Biochemist: The target is a DUF3006 domain-containing protein from Bacillales: MGVIFTDYGIEISIENGRYFLNYDEGELVPQFRTIEITFEEAEKAKLSPKDAYEVIIAFQNKELREKMKNNE

The starting nanobody, numbered sequentially along its chain, is: QVQLVESGGGLVQPGGSLRLSCAASRSLDDFRYMGWYRQAPGKERESVASHSPGRGPEYADSVKGRFTISRDNAKNTVYLQMNSLKPEDTAVYYCTTVSYGTTGQSWGQGTQVTVSS

The predicted pose of the binder on its target:
Amino acid sequence: MGVIFTDYGIEISIENGRYFLNYDEGELVPQFRTIEITFEEAEKAKLSPKDAYEVIIAFQNKELREKMKNNE
Amino acid sequence: QVQLVESGGGLVQPGGSLRLSCAASRSLDDFRYMGWYRQAPGKERESVASHSPGRGPEYADSVKGRFTISRDNAKNTVYLQMNSLKPEDTAVYYCTTVSYGTTGQSWGQGTQVTVSS
């Protein structure tokens, strides 16, 4: 497990060629979550807090869509 | 290991102000989360303010508009400015942080704030 980026509250890591992003999805109380991202998403997330937020939101929207399909 | 030392508590009349300080043993840039919690006698510890570098400050509804979290990187110190204090704010106030590379919260030993006539 290798952490390759830490800034603005996130961590990006690489393990066996796979990229992961760890972020706080809480408000007052911290609630850390790790999601798997692509290389391209990792490069985007390192550019700025706004870009990192866009990567996180895109994942959350995809996850919601998949949950809705599985419940149909 | 992170050491956190709170100070600035005391006795104050309703409507008064206090500024709490939390001195950290490491640079504040090492933290991905900083916050203030409080615990009144007989109650559970509750979060009142937090700051995350990527999202900025958040506050419990009961303190919004009255409390402000801030930081001084040069002094490795986090502050809680408390204005318009009420008896309901009486509690021990604790500073807490989460460092990069961890998910666990580190805690100080607390400072007592008493709001009474």
């Amino acid at each position: 497990m290798g952490v390759i980026f830490t800034d603005y509250g996130i961590e990006i890591s690489i393990e066996n060629g796979r990229y992961f992003l760890n972020y706080d999805e809480g408000e007052l109380v911290p609630q850390f979550r790790t999601i798997e991202i692509t290389f391209e998403e990792a490069e985007k997330a390192k550019l700025s807090p706004k870009d990192a937020y866009e990567v996180i939101i895109a994942f959350q929207n995809k996850e919601l869509r998949e949950k809705m399909k599985n419940n149909e | 290991q992170v050491q956190l030392v709170e100070s600035g508590g005391g006795l104050v009349q309703p409507g008064g102000s206090l500024r709490l300080s939390c001195a950290a043993s490491r640079s504040l840039d090492d933290f991905r989360y900083m916050g203030w919690y409080r615990q009144a006698p007989g109650k559970e510890r509750e979060s009142v303010a937090s700051h995350s570098p990527g999202r900025g400050p958040e506050y419990a509804d009961s303190v919004k508009g009255r409390f402000t979290i801030s930081r001084d990187n040069a002094k490795n110190t986090v502050y809680l400015q408390m204005n318009s204090l009420k008896p309901e704010d009486t509690a021990v106030y604790y500073c807490t942080t989460v460092s990069y590379g961890t998910t666990g919260q580190s805690w100080g030993q607390g400072t007592q704030v008493t709001v009474s006539s």

Structural biologist: All structures and binding effects here are computational predictions, not experimental measurements.

Biochemist: What verdict would you give the nanobody substitution R55->Y?

Structural biologist: Unfavourable; predicted binding falls sharply. R55, in CDR2, forms a salt bridge with target D24 and hydrogen-bonds to the backbone of target G26. The tyrosine design cannot be placed reliably, perhaps because this acidic patch needs a positive partner.

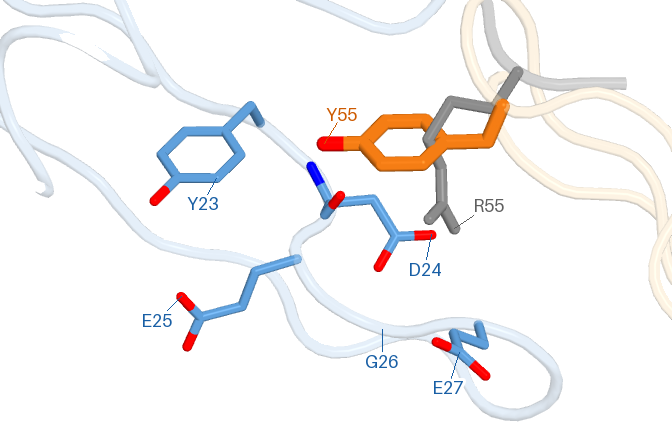
R55->Y overlaid on the earlier design's pose, with the old side chain gray, the new one orange, and target residues including D24 and G26 blue. Each close-up shows one of several predicted models, with close polar atoms joined by dashes; the discussion ignores those that don't recur across predictions.

Biochemist: Is complex formation favoured or disfavoured by S52->R?

Structural biologist: Favoured in the prediction, and this becomes the baseline. The CDR2 serine only grazes target D24. Arginine forms a salt bridge with it, lies against target E27, and hydrogen-bonds to the target backbone at G26, E27 and V29. Its branched, positive tip seems well suited to this acidic loop. Meanwhile, binder R55 trades its D24 salt bridge for a backbone hydrogen bond, and framework S47 meets target L28.

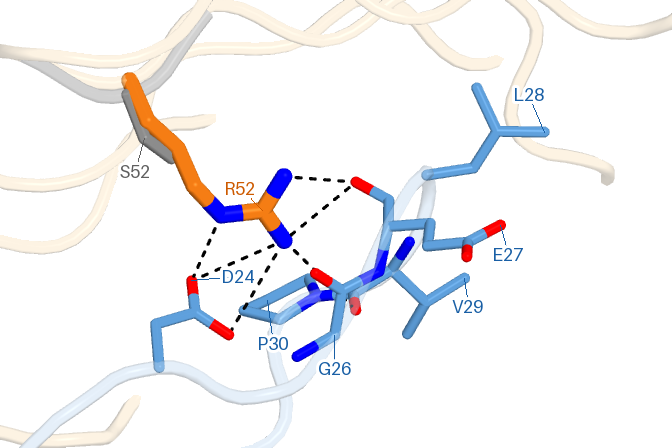
S52->R with target D24, G26, E27 and V29.

Biochemist: Give me a call on Y100->W: keep, cut, or indifferent?

Structural biologist: Cut; modelled binding worsens. Y100, in CDR3, rests against target T6, D7, G9 and E11 and hydrogen-bonds to the G9 backbone. Tryptophan reaches target I10 but loses D7 and that bond. Binder R32 also loses its backbone bonds to target G9 and N22, suggesting that the larger ring disturbs its neighbour.

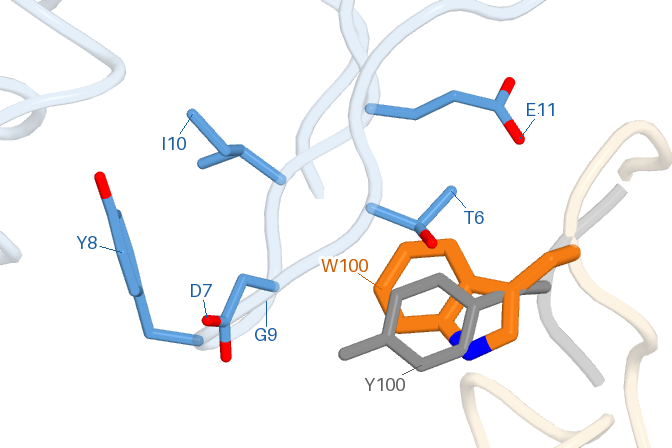
Y100->W with target T6 through E11.

Biochemist: What does G54->Y do to the strength of the complex?

Structural biologist: It is predicted to strengthen it, so Y54 joins R52 in the baseline. The CDR2 glycine has no consistent contact, whereas tyrosine settles against target Y8 and P49. Covering those rings probably outweighs the contact that binder P53 loses with Y8.

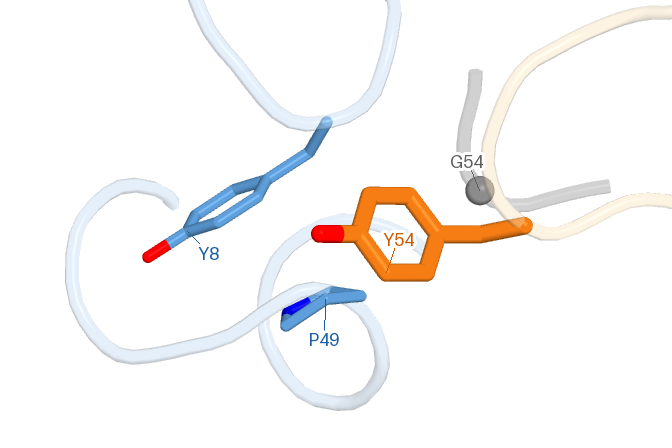
G54->Y with target Y8 and P49.

Biochemist: What is your verdict on Y100->R?

Structural biologist: Unfavourable; computed binding goes down. Arginine hydrogen-bonds to the backbone of target T6, but gives up tyrosine's packing along target T6, D7 and G9 and its bond to G9. Binder R55 also loses its bond to target D24. A flexible chain seems a poor replacement for the flat ring.

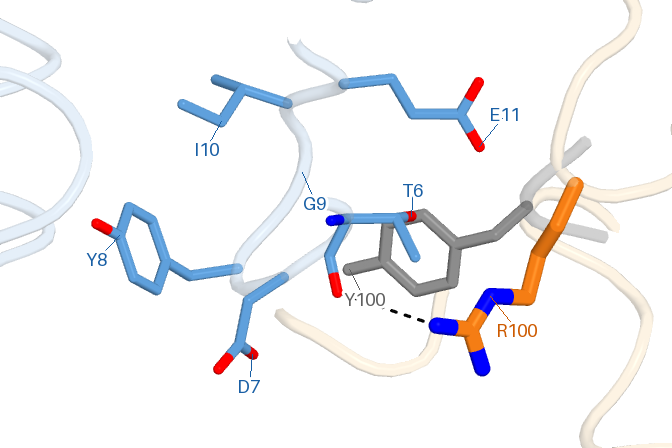
Y100->R with target T6, D7 and G9.

Biochemist: Does E58->Y favour or disfavour the complex?

Structural biologist: It strongly disfavours it, by prediction. E58, in CDR2, sits against target E27, so removing a like charge might look helpful. Yet the tyrosine design has no dependable binding arrangement, and the contacts do not explain why.

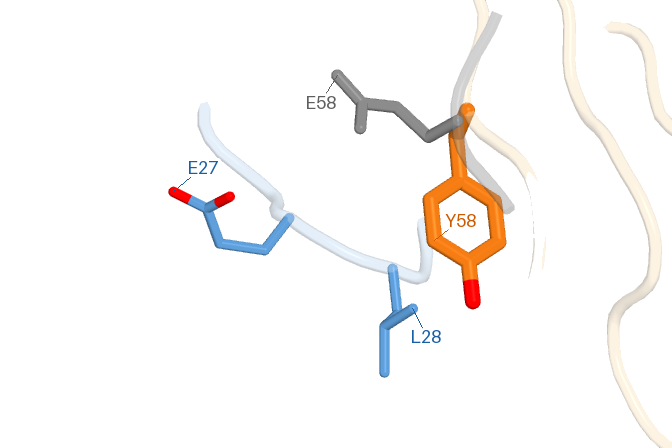
E58->Y with target E27 and L28.

Biochemist: Keep, cut, or indifferent on Y54->L?

Structural biologist: Cut; expected binding worsens. Leucine still touches target Y8 and P49, and binder P53 picks up target Y8 and G9, but binder R55 loses its backbone bond to target D24. An aromatic face may fit this patch better than a branched chain.

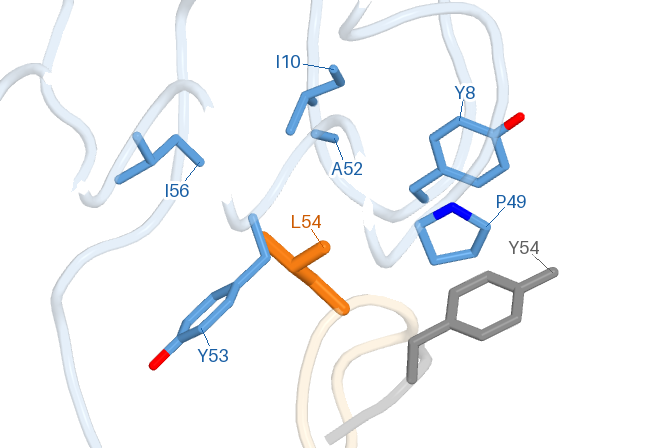
Y54->L with target Y8, I10 and P49.

Biochemist: How does Y33->E affect the strength of the complex?

Structural biologist: It weakens the modelled complex greatly. Y33, in CDR1, lies against target L28 and P30 and hydrogen-bonds to the L28 backbone. With glutamate, no trustworthy placement emerges. A carboxylate is probably unwelcome beside those nonpolar side chains.

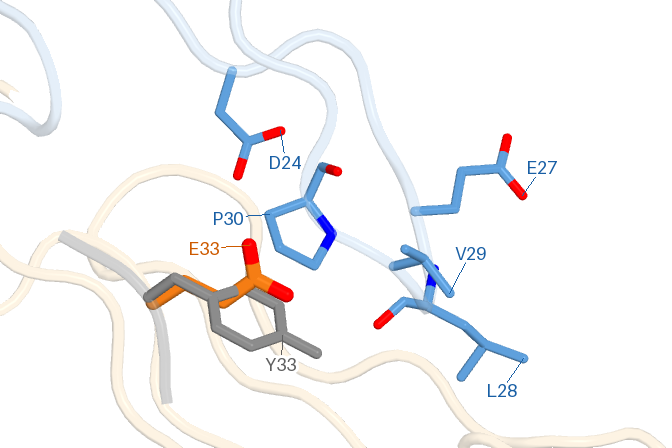
Y33->E overlaid on the earlier design's pose, with target L28, V29 and P30.

Biochemist: How would you judge R32->W?

Structural biologist: Unfavourable; predicted binding drops steeply. R32, in CDR1, forms a salt bridge with target E11, rests against target F32, and hydrogen-bonds to the target's G9 backbone and N22 backbone and side chain. The tryptophan design's position is uncertain; a neutral, rigid ring presumably cannot reproduce that network.

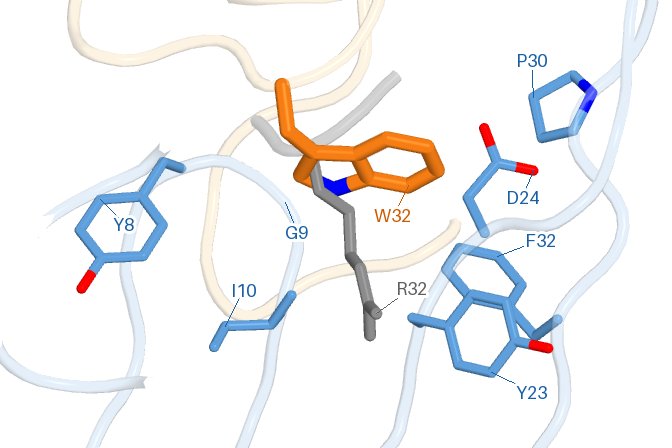
R32->W with target G9, I10 and F32.

Biochemist: Is complex formation favoured or disfavoured by Y59->L?

Structural biologist: Neither; computed formation is about the same, and the baseline retains Y59. Both side chains merely brush target L28, so this CDR2 position appears to contribute little.

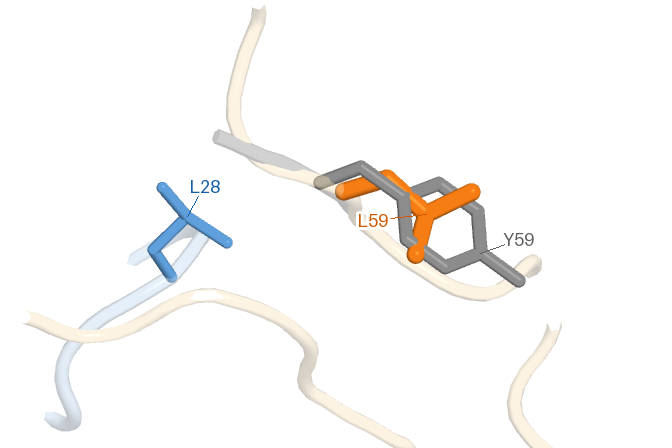
Y59->L with target L28.

Biochemist: What is your call on Y54->R?

Structural biologist: Cut; predicted binding worsens. Arginine reaches target Y8 and P49 as tyrosine does, and binder P53 regains Y8, so the contacts alone do not explain the decline. Together with leucine, it suggests that the ring itself matters.

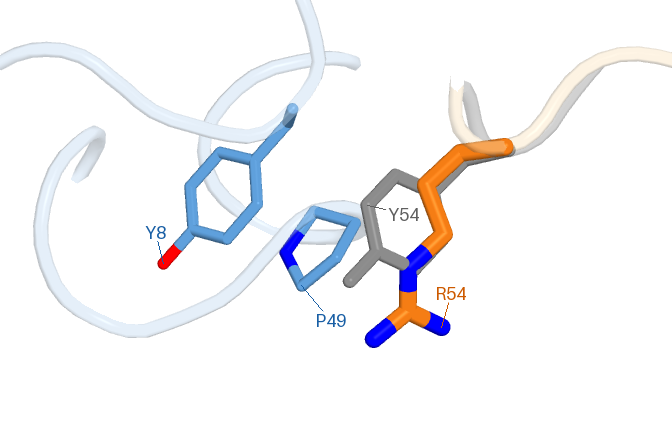
Y54->R with target Y8 and P49.

Biochemist: What does G101->R do to the strength of the complex?

Structural biologist: Nothing notable in the prediction, so G101 stays. This CDR3 position hydrogen-bonds to target E11 through its own backbone either way. Arginine adds contact with target V3 and T6, apparently without net benefit.

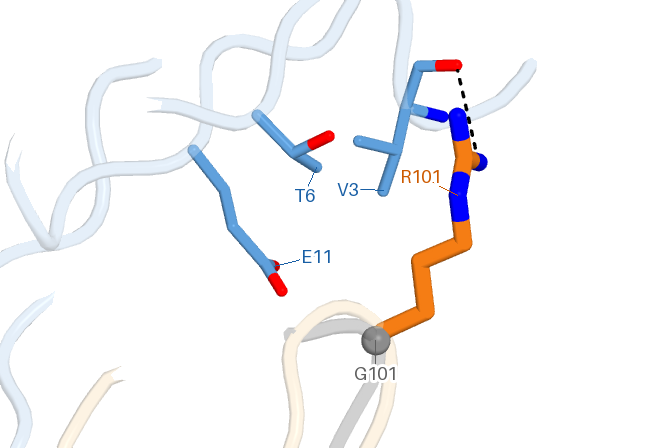
G101->R with target V3, T6 and E11.

Biochemist: What verdict does Y100->L get?

Structural biologist: Very unfavourable; modelled binding falls a long way. Leucine still meets target T6, D7 and G9, but lacks the G9 backbone bond. Other binder contacts shift: despite gains at R52, P53 and Y54, R32 loses packing with target E11, Y54 leaves target Y8, and R55 loses its bond to target D24. Tryptophan and arginine also lose the G9 bond, which suggests it is important.

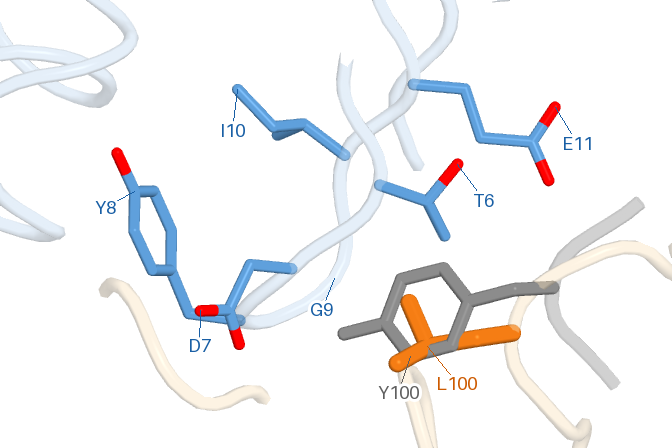
Y100->L with target T6, D7, Y8 and G9.

Biochemist: Is the complex favoured or disfavoured by Y33->V?

Structural biologist: Heavily disfavoured, as computed. Valine keeps target P30 and touches target F32, but loses both packing and hydrogen bonding with target L28. Being nonpolar seems insufficient without tyrosine's reach and hydroxyl.

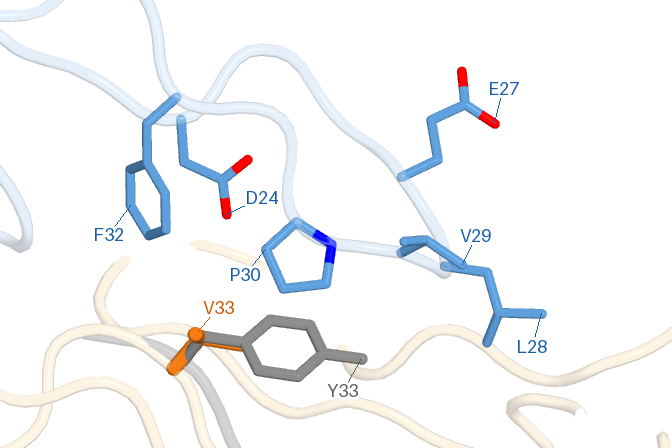
Y33->V with target L28, P30 and F32.

Biochemist: Keep, cut, or indifferent on R32->S?

Structural biologist: Cut; expected binding is far worse. The network with target G9, E11 and N22 disappears, leaving a faint touch on target F32. Since both small and bulky replacements fare badly, arginine's charge and hydrogen bonding probably matter alongside its length.

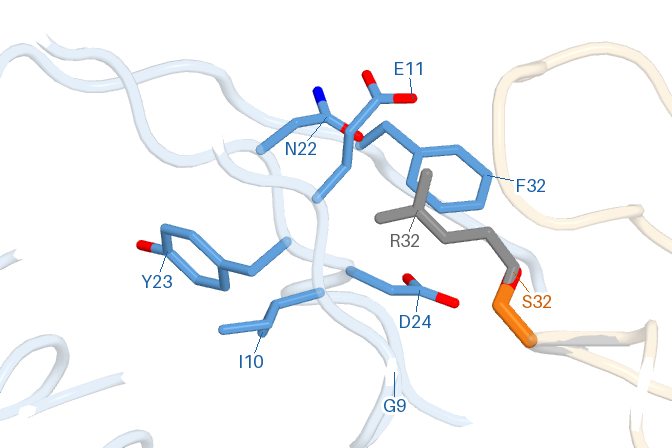
R32->S with target G9, E11, N22 and F32.

Biochemist: What does R52->K do to the strength of the complex?

Structural biologist: It weakens it greatly in the prediction. Lysine preserves the salt bridge with target D24 and the backbone bonds to G26 and E27, but loses the V29 bond and E27 packing. Binder R32 loses its backbone bonds to target G9 and N22, and binder Y54 leaves target Y8, although it and P53 gain other contacts. Charge alone seems inadequate; arginine's broader tip can bridge more backbone oxygens.

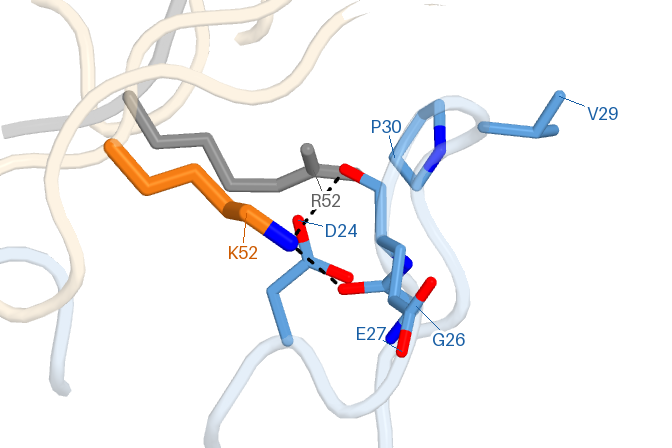
R52->K with target D24, G26, E27 and V29.

Biochemist: Which design is best overall?

Structural biologist: The one carrying S52->R and G54->Y, with a confidently modelled interface and far better predicted binding than the start: QVQLVESGGGLVQPGGSLRLSCAASRSLDDFRYMGWYRQAPGKERESVASHRPYRGPEYADSVKGRFTISRDNAKNTVYLQMNSLKPEDTAVYYCTTVSYGTTGQSWGQGTQVTVSS

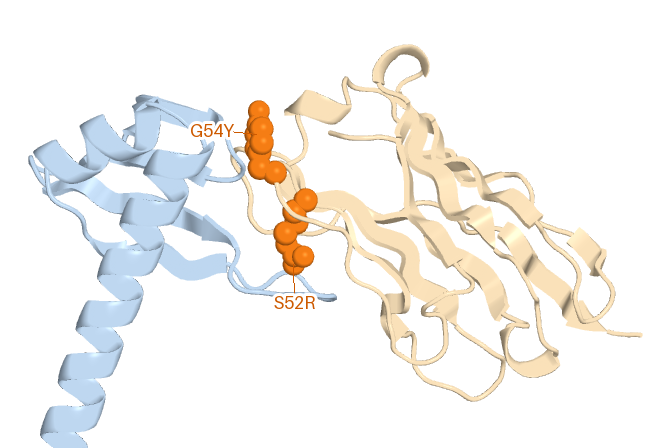
The whole final complex, with the target pale blue, the binder pale orange, and the side chains from S52->R and G54->Y as orange spheres.

Biochemist: So what does this target want from a binder?

Structural biologist: The predictions favour arginines that combine a salt bridge with backbone hydrogen bonds: binder R32 at target E11, G9 and N22, and binder R52 at target D24 and the following loop, supported by binder R55. They also favour tyrosines on the binder: Y33 against target L28 and P30, Y54 against target Y8 and P49, and Y100 along target T6, D7 and G9.

They argue against replacing these residues, even with relatives such as lysine at 52 or tryptophan at 100, and against tyrosine at binder 58, despite the like charges there. Leucine at 59 and arginine at 101 are tolerated but bring no predicted gain.